The target is a tachylectin 2 domain-containing protein from Nonomuraea, possibly a single domain of it. Its binding site spans short helices, strands and loops, mixing aromatic, aliphatic and charged side chains. The binder is a 92-residue minibinder with two helices joined by a long loop.

Target sequence: MFKNRVLGRTGLVLALGMSLSPGTAGASIAAPTGDATAAACPAHGKRFQIGTSTRVYLAGPDGVAYAIPNETVYFQLWNTWDGLTRWPGDTVSSCFGGSHLWSDAYLIRDPSSPKVYIYDARIGRFRWITSPAVFNQYAFASNKIREWPVSWEEISNDNWDN

Starting binder: MSQAEEEEREIARLKAQNEKYRARIRELQAALASLGLDVPLLPPSDAGKGKSFIDDSEPNAPLEHQIARLAAEQYDLRRDVHRLEAELKAAQ

This is the structural model for those sequences.
Amino acid sequence: MFKNRVLGRTGLVLALGMSLSPGTAGASIAAPTGDATAAACPAHGKRFQIGTSTRVYLAGPDGVAYAIPNETVYFQLWNTWDGLTRWPGDTVSSCFGGSHLWSDAYLIRDPSSPKVYIYDARIGRFRWITSPAVFNQYAFASNKIREWPVSWEEISNDNWDN
Amino acid sequence: MSQAEEEEREIARLKAQNEKYRARIRELQAALASLGLDVPLLPPSDAGKGKSFIDDSEPNAPLEHQIARLAAEQYDLRRDVHRLEAELKAAQ
């Protein structure tokens, strides 16, 4: 819940402006490598782990890091560990402000429709995955899509679209 | 809201939804039975049976395990509801 970002990535307003002193104070401290590292955050759709933890996360829409609870939920969405990357131990706190335990997630399509939905347990509803581009951005596996009659009462207006 | 408060709220939500789905299953079974049909429930799925990623050293781990169990139950209940609704529609 708390978003703790260390000083801005360009960090510096401060002194860099100028100039006037012969030693240009801003130049000597300007671009800390740490700021560049802190600017690197998992993009939406990236599956990742942090530090030495076994937890698996998805960088999801709405700036949410979804904590995947087990291999069953993982393999309801994906076929492979390929694309899972390991990030610094503070990535969840610094990039997302924390995580949300994703109690379940799976992909469905009503047999009568081309629309693919993801069950998002964070909101307890199905969210429409708005395009093949979004589907592929998340690397979802098309063979995991289950044919499931979809009740309109279970569909959210909050689409899975970024 | 704290992580523990969010997880307690999720537990309450899952429990309430699961009771709703159980009641719906009973209604659907009764409706099918009135048409002379006995449609058995599906066998338990593999929901929740995979290796856990939950960190048991964290204070909230018991709540997270409870959430996972309730979610696995809900997956099976929803699967049965959707199947029974389709069977009832086909029988009418």

All structures and effects on binding here are computed, not measured. Mutations are always in the binder, and each variant is made from and compared with the template, the best design so far.

Problem. What do Phe53Trp in the loop and Tyr75Ala in helix 2 do together?

Solution. They are expected to reduce affinity greatly, and no reliable binding mode emerges. In the template, Phe53 nestles among target Val56, Ile68, Pro69, Asn70, Glu71 and Trp81, while Tyr75 lies against target Tyr106 and hydrogen-bonds to Arg146. Both patches change at once, so neither mutation can be singled out.

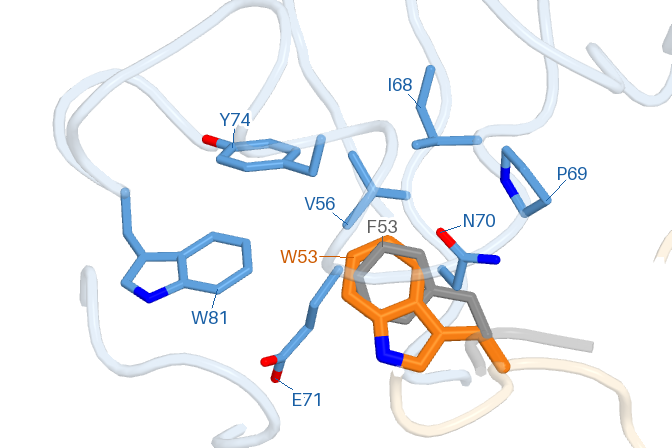
Phe53Trp near target Val56, Ile68 and Trp81, with the old side chain gray, the new one orange and target residues blue. Only one of the repeated predictions is pictured each time, with dashes for its possible hydrogen bonds; a bond that most other predictions lack is treated as absent in the text.

Problem. How does Glu64Asp, in helix 2, compare?

Solution. It underperforms in silico. Aspartate keeps the salt bridge to target Arg55 and the contact with Leu101, though binder Arg78 leaves target Trp148. The shorter side chain may shift the helix, but the local contacts offer no explanation.

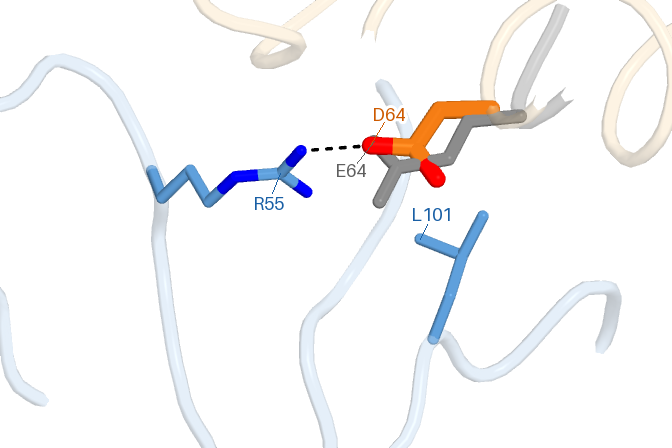
Glu64Asp with target Arg55 and Leu101.

Problem. What follows from Met1Phe at the N-terminus with Gly50Ala in the loop?

Solution. The calculation disfavors the pair. Position 1 has no lasting target contact either way. Ala50 trades glycine's backbone hydrogen bond to target Thr72 for packing on Asn70 and Thr72, while binder Tyr75 and Arg78 lose their packing on target Tyr106 and Tyr119, respectively.

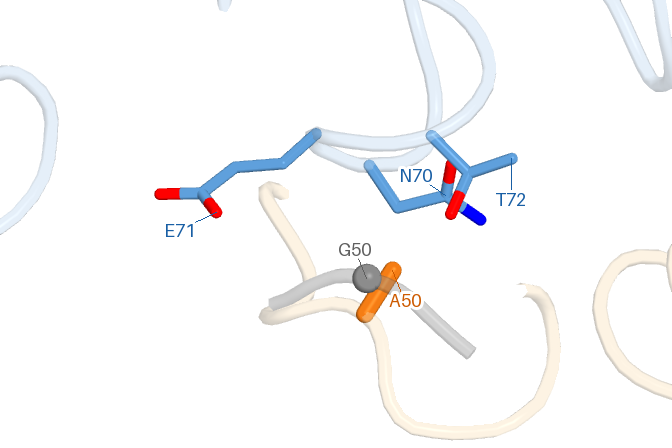
Gly50Ala beside target Asn70, Glu71 and Thr72.

Problem. How do Ala71Ser and His82Val, both in helix 2, fare?

Solution. Together they are expected to reduce affinity. Ser71 adds a hydrogen bond to the backbone of target Ser103. Val82 still touches target Trp148 and Pro149 but cannot replace histidine's hydrogen bond to the Pro149 backbone, and binder Tyr75 slips off target Tyr106. These losses may outweigh the new bond.

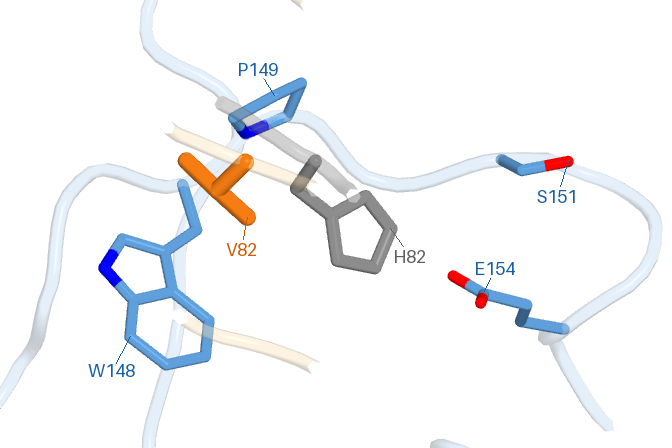
His82Val with target Trp148 and Pro149.

Problem. What happens with Phe53Gln and Glu64Val?

Solution. This variant underperforms badly in silico and has no dependable placement on the target. Glutamine puts a polar amide into a largely hydrophobic pocket, and valine cannot form the salt bridge to target Arg55. Either could be responsible.

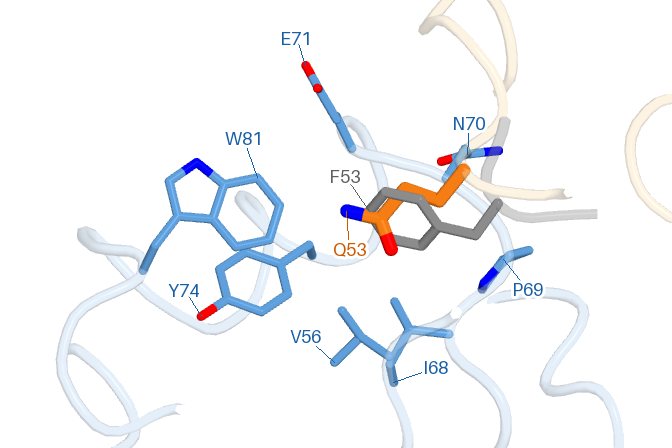
Phe53Gln among target Val56, Ile68 and Trp81.

Problem. What about the neighboring loop mutations Phe53His and Ile54Met?

Solution. They are strongly disfavored by the calculation, leaving the complex uncertain. Ile54 only grazes target Arg55 and Pro69, so the smaller, more polar ring at 53 is the likelier cause, although it is not tested alone.

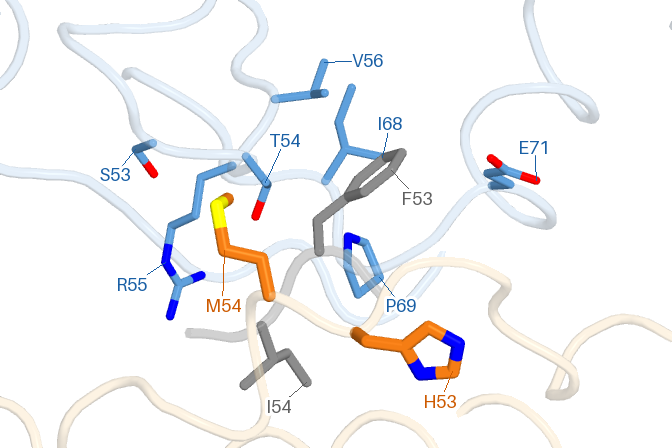
Phe53His and Ile54Met, overlaid on the template's pose, near target Arg55, Val56 and Pro69.

Problem. What is the effect of Asp55Trp in the loop?

Solution. It is expected to reduce affinity sharply, with no trustworthy pose. Binder Asp55 makes only marginal contact with target Arg55, so lost contacts explain little. A bulky indole may disturb the loop's shape or remove a helpful negative charge.

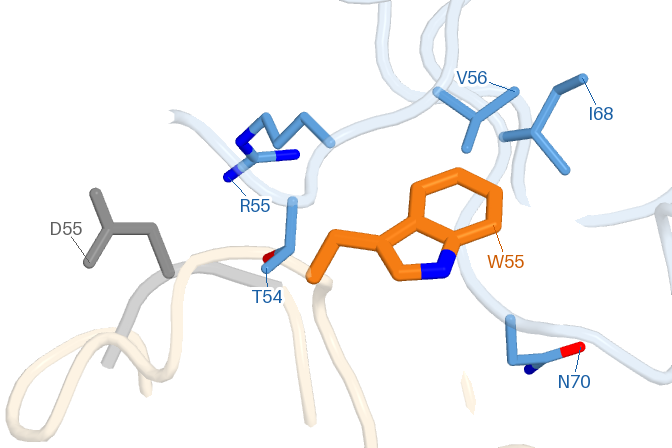
Asp55Trp, overlaid on the template's pose, near target Thr54, Arg55 and Val56.

Problem. How does Gln17Arg in helix 1 perform alongside Tyr75Phe?

Solution. The pair outperforms in silico and becomes the template. Gln17 has no stable partner, whereas the longer arginine hydrogen-bonds to target Tyr119. Phe75 gives up the hydrogen bond to target Arg146 but still packs against it and Tyr106, suggesting that the hydroxyl is dispensable. Either mutation may supply the gain.

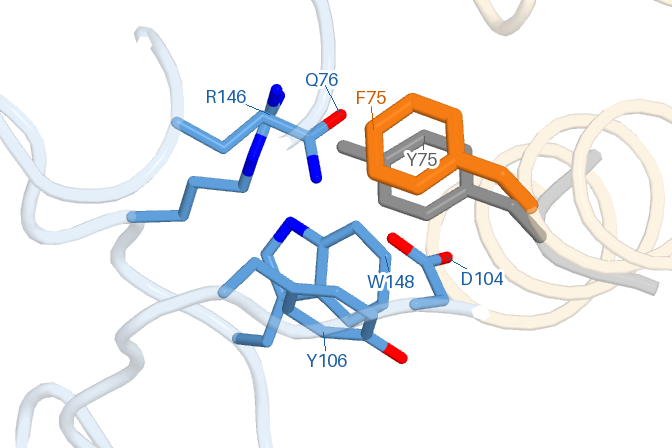
Tyr75Phe with target Tyr106, Arg146 and Trp148.

Problem. What does Arg79Tyr do in helix 2?

Solution. The calculation disfavors it heavily and finds no convincing complex. Arg79 lies against target Trp148, where a flexible, cationic side chain suits the indole face. A rigid phenol may be unable to settle there.

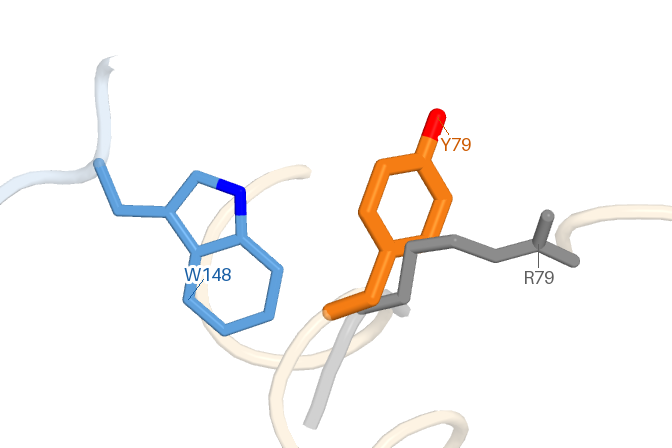
Arg79Tyr, overlaid on the template's pose, beside target Trp148.

Problem. How does Leu14Ala in helix 1 combine with Phe53Leu?

Solution. The combination is expected to reduce affinity. Neither residue at 14 holds a target contact. Leu53 keeps part of the pocket but loses target Pro69, Trp81 and the backbone hydrogen bonds, suggesting that it fills the space less well. Binder Phe75 also leaves target Tyr106, while binder Ala71 picks up target Asp104.

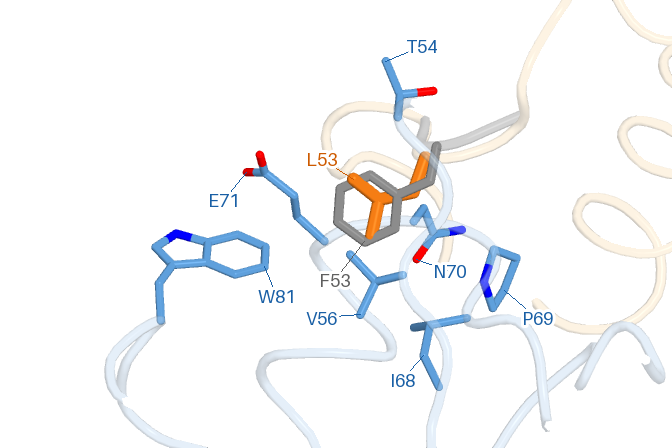
Phe53Leu among target Val56, Ile68, Pro69 and Trp81.

Problem. What is the effect of Glu7Tyr, early in helix 1?

Solution. It is expected to enhance affinity greatly and is carried forward. Glu7 has no regular partner on the target, while tyrosine packs against target Leu101. Covering this hydrophobic side chain with a ring plausibly helps.

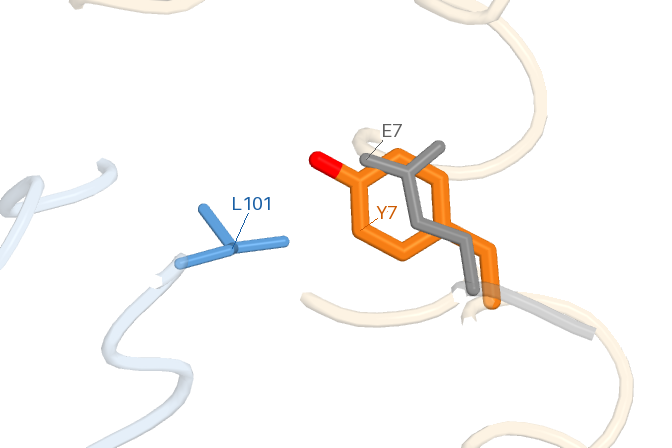
Glu7Tyr beside target Leu101.

Problem. What comes of Glu10Arg in helix 1 with His82Tyr?

Solution. The calculation favors this variant, making it the template. Glu10 only brushes target Ser103, whereas arginine hydrogen-bonds to the backbone of target Leu101. Tyr82 keeps the packing on target Trp148 and Pro149, and exchanges histidine's hydrogen bond to Trp148 for one to Glu154. Greater reach may help at either position.

Binder Arg17 and Gly50 lose their hydrogen bonds to target Tyr119 and Thr72. Binder Tyr7 also leaves target Leu101, so that contact may not fully explain its benefit.

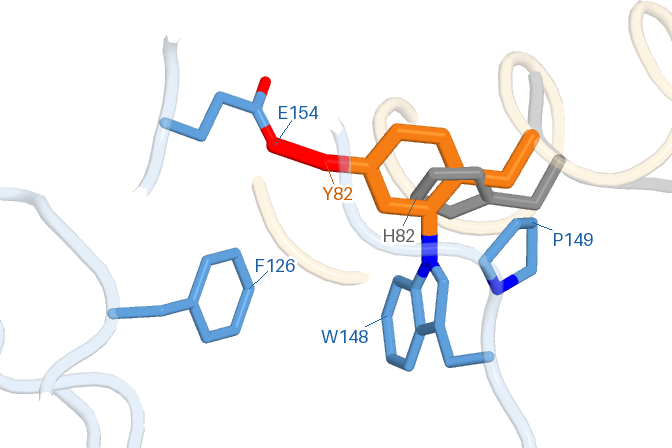
His82Tyr with target Trp148, Pro149 and Glu154.

Problem. How does Phe53Trp fare when paired with Tyr82His?

Solution. It underperforms in silico. Trp53 retains the pocket contacts and extends to target Arg55 and Tyr74, but binder Glu58 loses its salt bridge to that arginine. His82 packs as tyrosine does, without the bond to target Glu154. Either loss could matter.

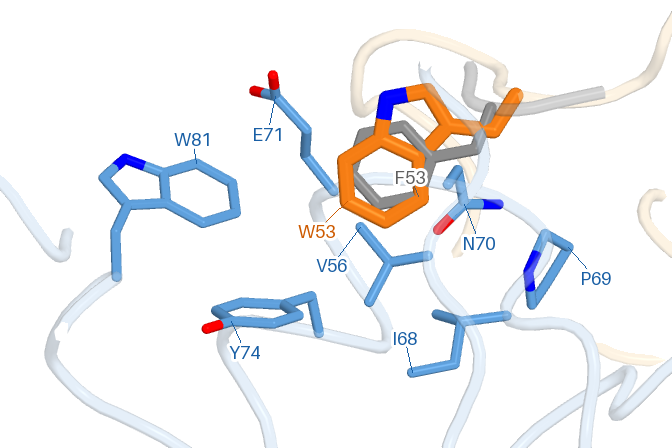
Phe53Trp with target Val56, Tyr74 and Trp81.

Problem. What do Gly50Ser and Phe75Val yield?

Solution. A large reduction in affinity is expected. Ser50 turns a glancing contact into hydrogen bonds with target Glu71 and Thr72, and the loop gains other contacts, though binder Lys51 loses a bond to target Glu71. Val75 abandons target Tyr106, Arg146 and Trp148, and binder Arg78 and Arg79 also leave that tryptophan. Losing the ring probably outweighs the loop's gains.

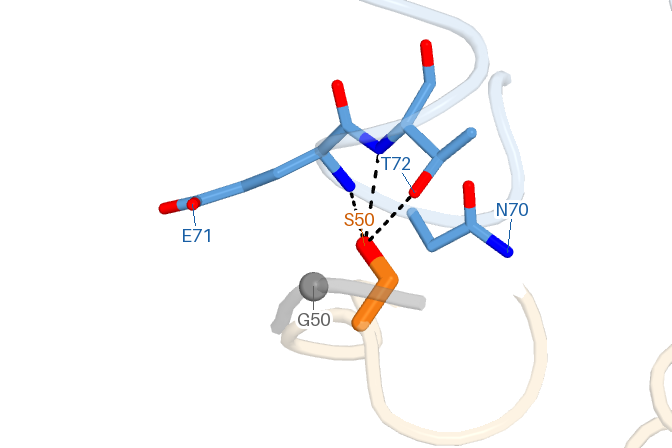
Gly50Ser beside target Asn70, Glu71 and Thr72.

Problem. How does Ala68His, in helix 2, compare?

Solution. It is disfavored by the calculation. Alanine scarcely reaches target Pro69 and Asn70, while histidine packs on both and hydrogen-bonds to target Asn70 and the Ser103 backbone. However, binder Lys51 loses a backbone hydrogen bond to target Glu71. The added bulk may crowd the interface despite the new contacts.

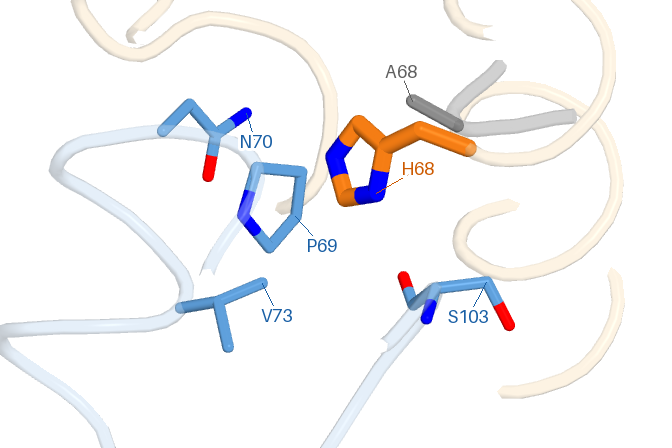
Ala68His with target Pro69, Asn70 and Ser103.

Problem. What results from Glu58Arg in the loop with Phe75Gln?

Solution. The pair underperforms in silico. Reversing the charge at 58 removes the salt bridge to target Arg55. Gln75 hydrogen-bonds to target Gln76, Asp104 and Arg146, but of the ring's packing partners it keeps only Tyr106. Polar bonds may be a poor substitute here, though the charge reversal could equally be responsible.

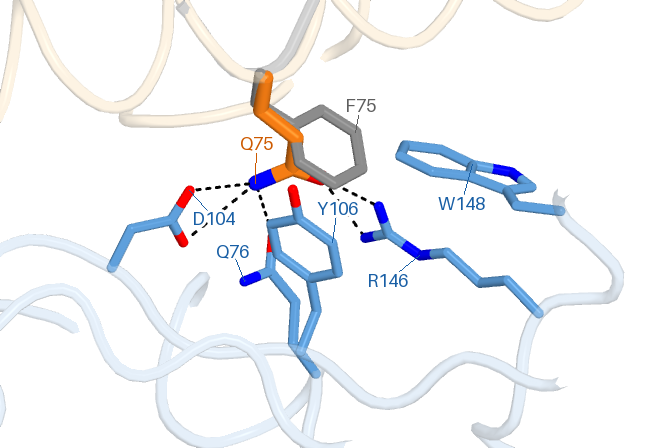
Phe75Gln with target Gln76, Asp104, Tyr106 and Arg146.

Problem. What happens when Arg10Gln accompanies Phe53Trp?

Solution. Affinity is expected to fall. Gln10 loses the hydrogen bond to the backbone of target Leu101, although binder Tyr7 returns to that leucine. Trp53 again spreads onto target Arg55 and Tyr74, and the salt bridge from binder Glu58 again disappears. The indole may displace that pairing, but it is never tested alone.

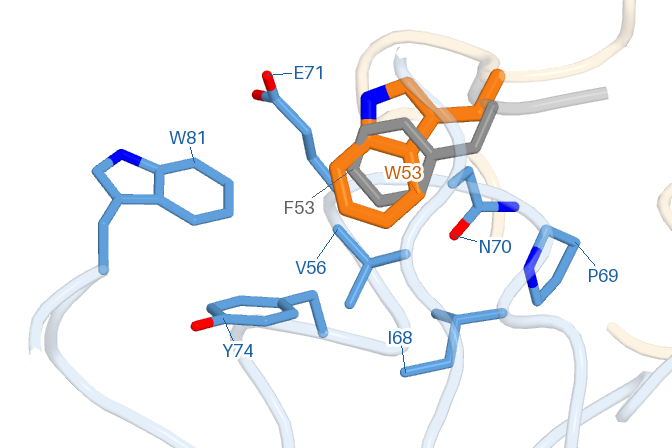
Phe53Trp among target Ile68, Tyr74 and Trp81.

Problem. What does Phe75Lys do?

Solution. It is strongly disfavored by the calculation. Lysine touches target Tyr106 and hydrogen-bonds to Gln76, but brings a positive charge close to target Arg146. Binder Arg78 and Tyr82 also lose their packing on target Trp148 and Pro149, respectively. Repulsion and the missing ring probably both contribute.

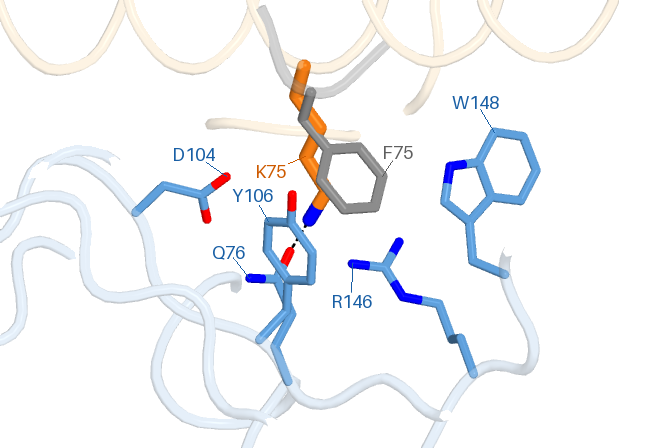
Phe75Lys with target Gln76, Tyr106 and Arg146.

The best design overall carries Glu7Tyr, Glu10Arg, Gln17Arg, Tyr75Phe and His82Tyr. It far outperforms the starting binder in silico, with a confidently predicted interface.

Final binder: MSQAEEYERRIARLKARNEKYRARIRELQAALASLGLDVPLLPPSDAGKGKSFIDDSEPNAPLEHQIARLAAEQFDLRRDVYRLEAELKAAQ

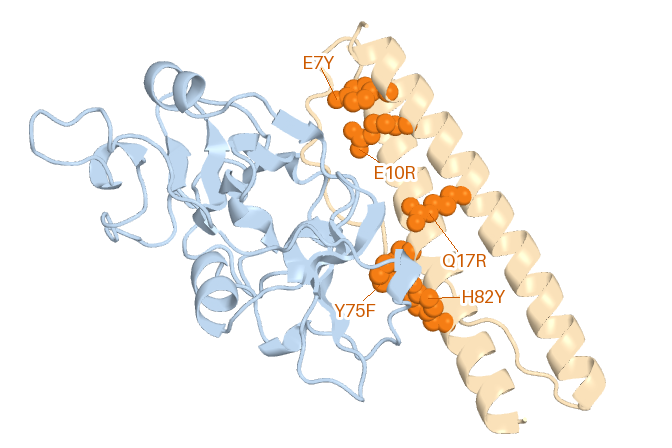
The final complex, with the target pale blue, the binder pale orange and side chains that differ from the start as orange spheres.

Against this target, the predictions favor an interface carried by two patches. In the loop, binder Phe53 fills the pocket around target Val56, Ile68 and Trp81, with Glu58 and helix 2's Glu64 pairing with target Arg55 nearby. On helix 2, they favor an aromatic ring at 75 against target Tyr106 and Arg146, arginines at 78 and 79 on target Trp148, and tyrosine at 82 reaching target Glu154. Helix 1 does best with tyrosine at 7 and arginines at 10 and 17, which end up bonded to the backbones of target Leu101 and Gly124. The mutations at 10, 17 and 82 earn their place only as members of pairs.

The predictions argue against a positive charge at 75, tyrosine at 79, tryptophan at 55, histidine at 68 and a shorter acid at 64. Every variant that replaces Phe53 or removes the ring at 75 is also disfavored, even when it adds hydrogen bonds.